User: A tryptophan in a surface loop marks this site on bacterial exodeoxyribonuclease 10, and I have a 92-residue minibinder aimed at it.

Target: MKITVIDFETANRSRVSACSVGIAVIEAGEITTRVERLIRPPKGFGWFLDEFIGIHGITHEAVRDAPGFDTVFQELRPHFENALLAAHNAPFDMSVLRALCSHYGIAISGDYICTLALARQRWPQLPSHDLKTVAKHLDVPFSHHKAGDDAFAAAQIIRAVQTSDGASFDEGVRPNVRRMSV

Starting binder: RRRYTYRLSRRERRALARLHRRGSRGASQAELRRLARRISPDFAEFFDRVMFGPDEEEQLSLLRQNGISDGEHLEDIADGFSEEELAAAFRR

Modelled complex:
Amino acid sequence: MKITVIDFETANRSRVSACSVGIAVIEAGEITTRVERLIRPPKGFGWFLDEFIGIHGITHEAVRDAPGFDTVFQELRPHFENALLAAHNAPFDMSVLRALCSHYGIAISGDYICTLALARQRWPQLPSHDLKTVAKHLDVPFSHHKAGDDAFAAAQIIRAVQTSDGASFDEGVRPNVRRMSV
Amino acid sequence: RRRYTYRLSRRERRALARLHRRGSRGASQAELRRLARRISPDFAEFFDRVMFGPDEEEQLSLLRQNGISDGEHLEDIADGFSEEELAAAFRR
């Protein structure tokens, strides 16, 4: 099963204000693809909160000449097809994806899982289950708040669960699977 | 529970469109807040909630109470005026 892990960074609180996206694709238990792209937010959603710049370091200048999400998604679409989607705190990233697709008239549907929920179930003993804490537990190098690195770290959570569960992985994650459609 | 509401005047609507456009073109939060205060303290509170508030649903609700659907509509409003007309909202 192909699993595509997604991470968005946003410029402001609007769900369409994505300013970067990272993906990591898992095939046969291995990460086969890692991509990070800057995104120019849509017309009317391009202001940047100082708080968010402080978190991810992406500024208005950094995305001034970047493509819009419609262009970025055309490039990334094959990775979303025939894939289980995933993200760390997936309700957020799926809300961003739904809002962006709705804004640009892109139809998409698929199943998804939340790596935050998986980490809580798998390692309940950790003091928290944010991506930094879980990445440290898994001994995964982690560059804070870069979408490609965050997607990669979240993909390593899935790989750790796949390794532990073996042949039982697909059935074991079924209760965590949710559906999204735009 | 007390729900915040604020009705924009014609001048304030134009001021909002201008400030929103400047923010979308990279103006800093400090500059935008300073300019909003030149209109009035009450407008500046509205502007702060719409642009910098913690909740997208509240941001959109405040805009829609004033007949503005979202940030794209604000750009369309700004497109309907020259830069001199937009700037006129800030003259005393």

Advisor: Every structure and binding effect I describe comes from computation, not measurement.

User: Binder Glu56, in helix 4, rests against target Ser14 and hydrogen-bonds to it and to the Arg15 backbone. Is p.Glu56Asp predicted to be better, worse or a tie?

Advisor: Worse. Asp56 holds no steady contact with the target, and the binder adopts a different pose. The charge is unchanged, so the shorter side chain probably just lacks the reach.

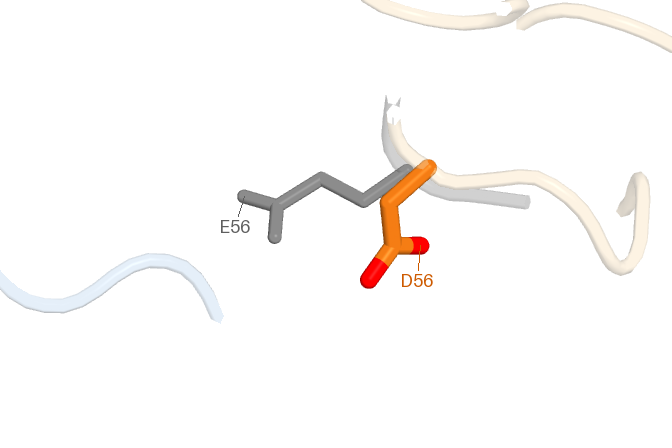
The p.Glu56Asp change with the old binder laid onto the new pose, old side chain gray and new one orange; no target residue, otherwise blue, is near enough to draw. These views use one predicted model apiece and draw its polar contacts as dashes; the text goes by what most predictions agree on, which may be fewer bonds.

User: At that same contact with Ser14 and Arg15, is p.Glu56Gln expected to bind worse than the parent sequence?

Advisor: Yes, worse. Gln56 only grazes target Arg13, Ser14 and Arg15, although binder Glu75 gains contact with target Gly44. Glutamine has the length but no charge, which suggests this arginine-rich loop wants both.

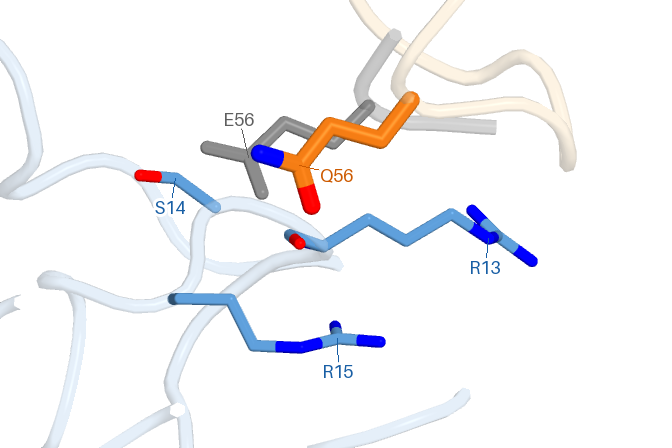
The p.Glu56Gln change beside target Arg13, Ser14 and Arg15.

User: Binder Met51, in helix 3, lies against target Trp47 and makes a backbone hydrogen bond to it. Does predicted binding go down after p.Met51Phe?

Advisor: Yes, it goes down. Phe51 still meets Trp47, and binder Leu32 joins it, but the hydrogen bond is gone. A rigid ring may fit less easily than flexible methionine.

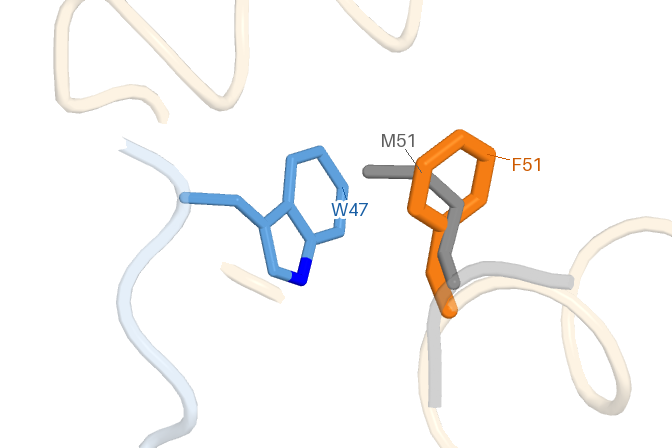
The p.Met51Phe change beside target Trp47.

User: Binder Glu72, in helix 5, brushes target Lys43, Gly44, Phe45 and His103. How does p.Glu72Tyr compare with the parent sequence?

Advisor: It is predicted to be worse. Tyr72 packs against Phe45 and His103 and hydrogen-bonds to the histidine. However, binder Asp76 loses its salt bridge to Lys43, binder Asp70 leaves Phe45, and binder Gln29 leaves target Leu49. The new contacts seem to cost more than they return.

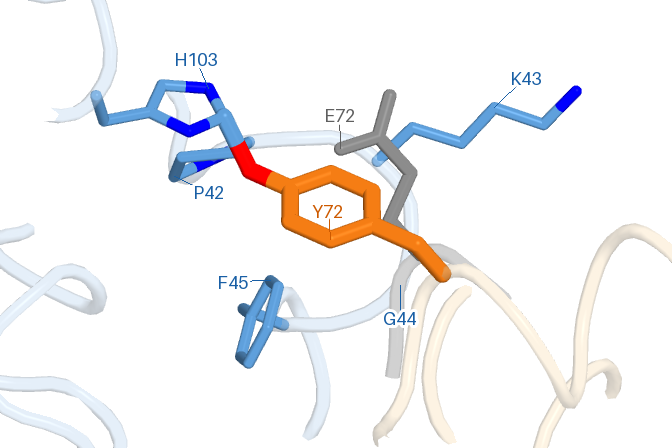
The p.Glu72Tyr change among target Lys43, Gly44, Phe45 and His103.

User: Binder Gly26, in the loop after helix 1, makes only glancing contact with target His60. Keep or toss p.Gly26Glu?

Advisor: Toss; predicted binding is far worse. No reliable pose emerges, so there are no contacts to interpret. Glycine allows backbone angles that other residues resist, and this turn may need them.

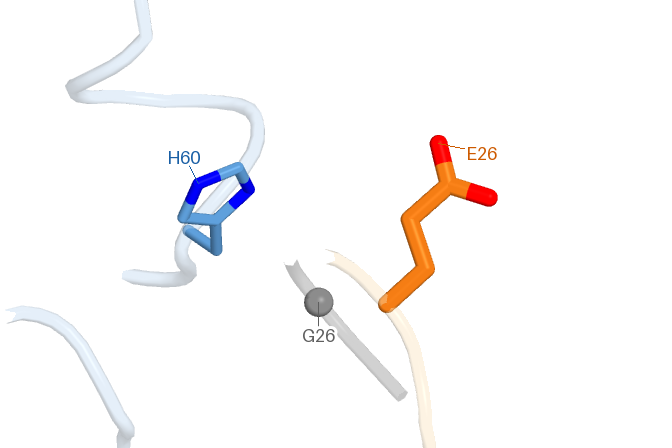
The p.Gly26Glu change near target His60.

User: For the same glycine near His60, estimate whether p.Gly26Leu improves, impairs or maintains binding.

Advisor: It is expected to impair binding severely, again leaving the pose uncertain. Charged and hydrophobic replacements fare alike, pointing to backbone shape or lack of room.

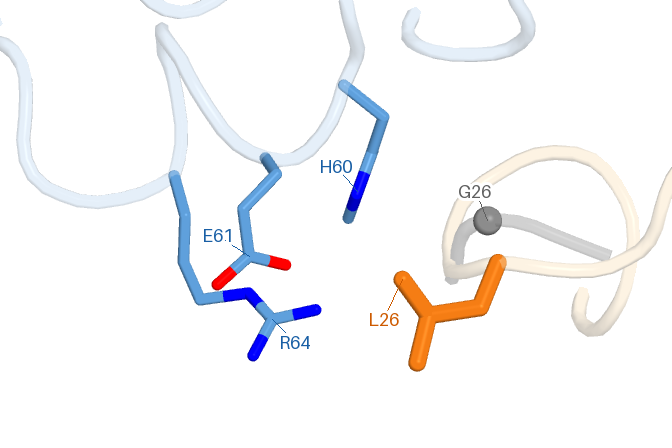
The p.Gly26Leu change near target His60, Glu61 and Arg64.

User: Binder Ser24, in helix 1, makes a backbone hydrogen bond with target His60. What is the call on p.Ser24Thr: better, worse or tie?

Advisor: Better, by prediction, so this design becomes the parent sequence. Thr24 keeps the bond and adds packing against target Gly44 and Gly46, while binder Glu72 settles against target Lys43. Glycines leave their backbone exposed, and threonine's extra methyl group plausibly fills the space beside them.

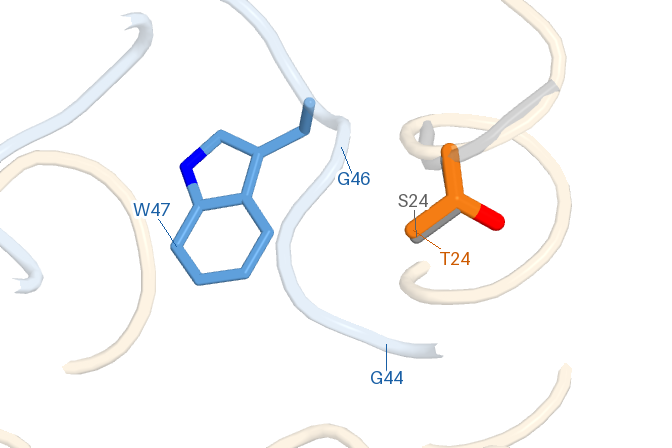
The p.Ser24Thr change beside target Gly44, Gly46 and Trp47.

User: Next door, binder Arg25 hardly reaches target His60. Is p.Arg25Glu worse than the new parent sequence?

Advisor: Yes, it is modelled as worse. Glu25 only skims target His60 and Arg64, and binder Glu72 comes off Lys43. Such faint contacts offer no clear explanation.

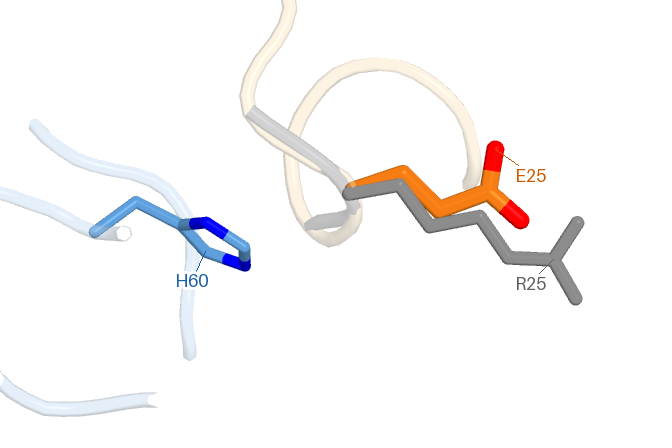
The p.Arg25Glu change near target His60.

User: Back to binder Met51, with its packing and backbone bond to Trp47. Does p.Met51Leu lower predicted binding?

Advisor: Yes, it does. Leu51 retains both interactions, though the contact between binder Glu72 and target Lys43 disappears. Keeping the hydrogen bond is therefore not enough; methionine's unbranched shape may suit the tryptophan better.

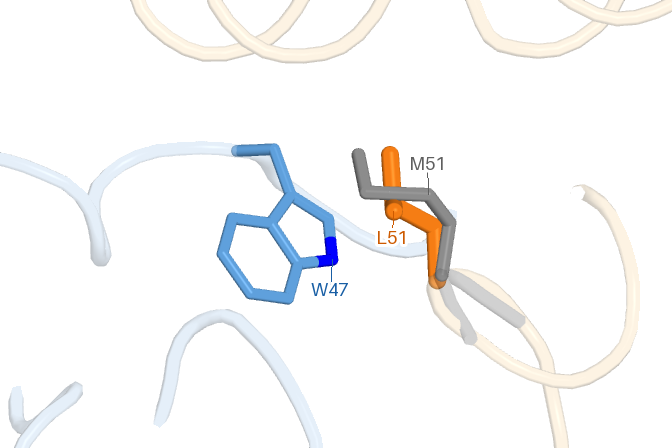
The p.Met51Leu change beside target Trp47.

User: Binder Glu72 lies against target Lys43 in the parent sequence. Is p.Glu72Asn better, worse or the same?

Advisor: Far worse in the prediction. Asn72 only brushes target Gly44, Phe45 and His103, and binder Asp76 loses its salt bridge to Lys43. Shortening the side chain and removing its charge probably weakens the acidic patch around that lysine.

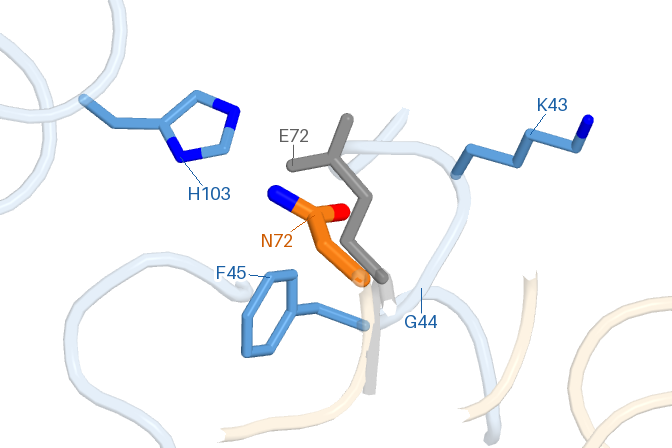
The p.Glu72Asn change among target Lys43, Gly44, Phe45 and His103.

User: And p.Glu72Asp at that same contact with Lys43: keep or toss?

Advisor: Toss; computed binding worsens. Asp72 hydrogen-bonds to the target Gly44 backbone, but binder Thr24 loses contact with that glycine and the Asp76 salt bridge breaks again. The setback is smaller than with asparagine, suggesting that charge helps but length matters too.

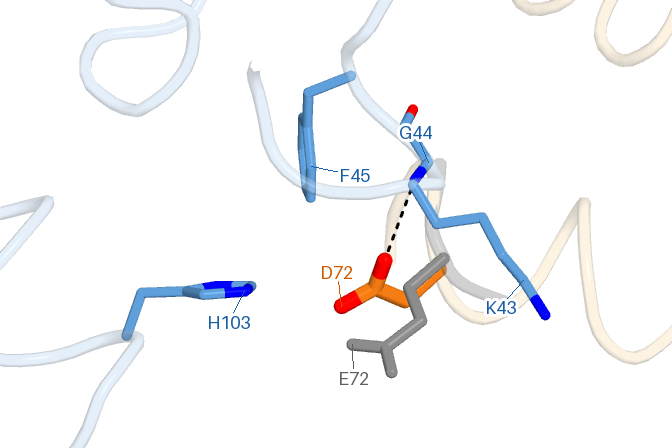
The p.Glu72Asp change among target Lys43, Gly44, Phe45 and His103.

User: Binder Pro54, in the loop between helices 3 and 4, just grazes target Arg13. What is your estimate for p.Pro54Ile?

Advisor: It likely impairs predicted binding by a large margin. Ile54 is equally marginal to Arg13, while binder Glu75 gains contact with Gly44 and binder Glu72 leaves Lys43. Those shifts hardly explain the drop. Proline may stiffen the loop that presents binder Gly53, whose backbone hydrogen-bonds to Arg13.

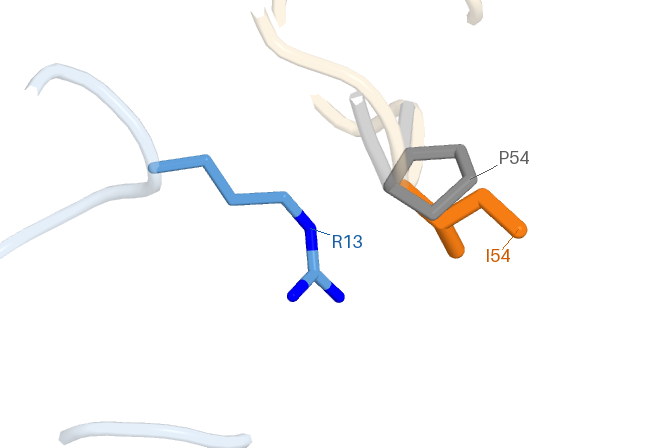
The p.Pro54Ile change near target Arg13.

User: Binder Met51 still packs and hydrogen-bonds with Trp47. Rate p.Met51Ser as better, worse or a tie.

Advisor: Much worse, as modelled. Ser51 touches Trp47 without the backbone bond, and the binder's Leu32 and Phe47 also meet the tryptophan. Serine fares worse than phenylalanine or leucine, so hydrophobic bulk seems important, with methionine the best fit of those tried.

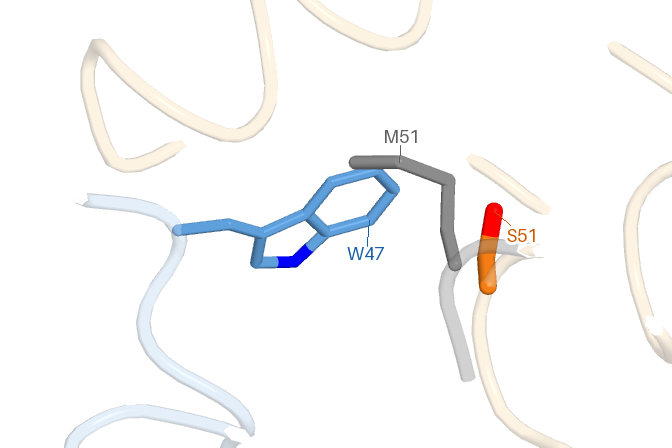
The p.Met51Ser change beside target Trp47.

User: Binder His20, in helix 1, packs against target Gly44 and Trp47 and hydrogen-bonds to the Gly44 backbone. Is p.His20Ser worse than the parent sequence?

Advisor: Yes, predicted binding is far worse, with no dependable pose. Histidine offers a flat ring and a hydrogen bond together, and serine is probably too small to supply either across this gap.

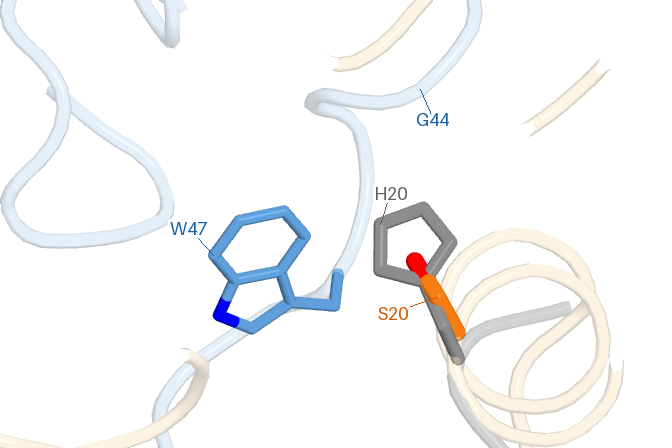
The p.His20Ser change beside target Gly44 and Trp47.

User: Binder Thr24 sits against target Gly44 and Gly46, with its backbone bond to His60. Does p.Thr24Ala bring predicted binding down?

Advisor: Yes, sharply. Ala24 keeps the His60 bond but loses both glycines; the pose shifts and binder Glu72 leaves Lys43. With threonine ahead of both serine and alanine, filling this small space appears to matter, and the hydroxyl may contribute too.

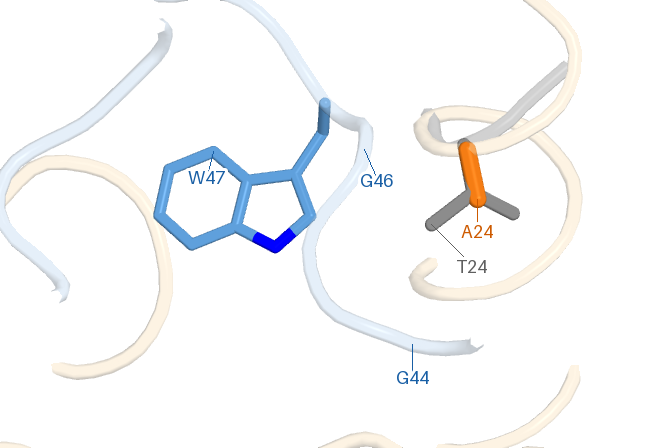
The p.Thr24Ala change beside target Gly44, Gly46 and Trp47.

User: Binder Gly71, in helix 5, scarcely touches target Gly44 and Phe45. Is p.Gly71Phe better, worse or the same as the parent sequence?

Advisor: It is predicted to be far better, and it is carried forward. Phe71 packs against target Phe45 and Trp47, and binder Glu75 now rests on Gly44 and hydrogen-bonds to its backbone. Binder Glu56 loses its hydrogen bond to Ser14, and binder Asp70 leaves Phe45. Covering the target's aromatic rings where glycine offered no side chain probably outweighs those losses, and phenylalanine may also steady the helix.

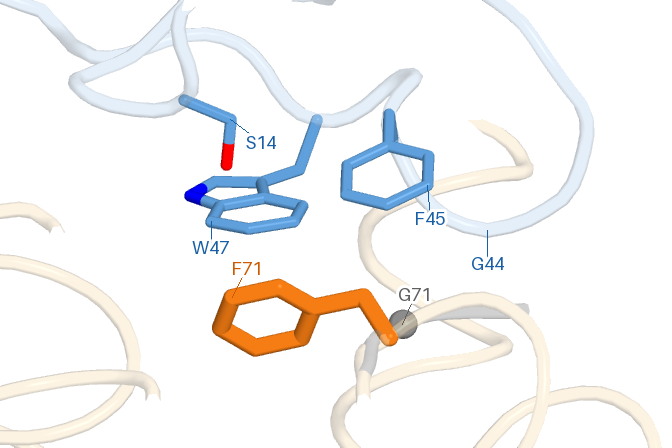
The p.Gly71Phe change among target Ser14, Gly44, Phe45 and Trp47.

User: Which design is best overall?

Advisor: It is p.Ser24Thr/p.Gly71Phe, with a confidently modelled interface and far better predicted binding than the start.

Final binder: RRRYTYRLSRRERRALARLHRRGTRGASQAELRRLARRISPDFAEFFDRVMFGPDEEEQLSLLRQNGISDFEHLEDIADGFSEEELAAAFRR

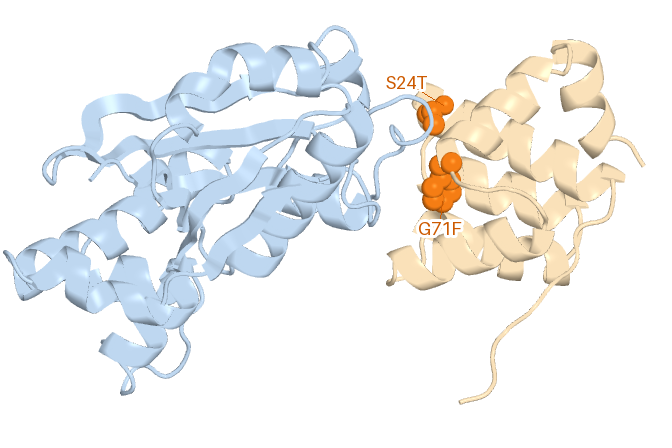
The final complex, with the target pale blue, the binder pale orange and the side chains that differ from the start as orange spheres.

User: So what does this target want from a binder?

Advisor: The predictions favor a close fit around the target loop from Lys43 to Leu49. Binder His20, Met51, Phe52 and Phe71 surround Trp47, with Phe71 also covering Phe45 and Phe52 reaching Leu49. That means a hydrogen-bonding ring at 20, a flexible hydrophobic chain at 51 and an aromatic ring at 71. Threonine at 24 suits the space beside target Gly44 and Gly46.

Around that core, they favor acidic side chains facing the target's basic residues. Binder Glu72, Glu75, Asp76 and Asp79 gather at Lys43, the aspartates forming salt bridges, while Glu56 reaches the loop from Arg13 to Arg15. Binder Gly53 and Gln29 add hydrogen bonds to target Arg13 and Asp50. Of these, only 56 and 72 are tested, and both prefer glutamate.

The predictions argue against shortening or neutralizing those glutamates, shrinking the side chains at 20, 24 or 51, and putting leucine or phenylalanine at 51. They also favor keeping binder Arg25, Gly26 and Pro54, slight as their contacts are. An added ring needs the right position: tyrosine at 72 displaces existing contacts for a net loss, whereas phenylalanine at 71 improves predicted binding.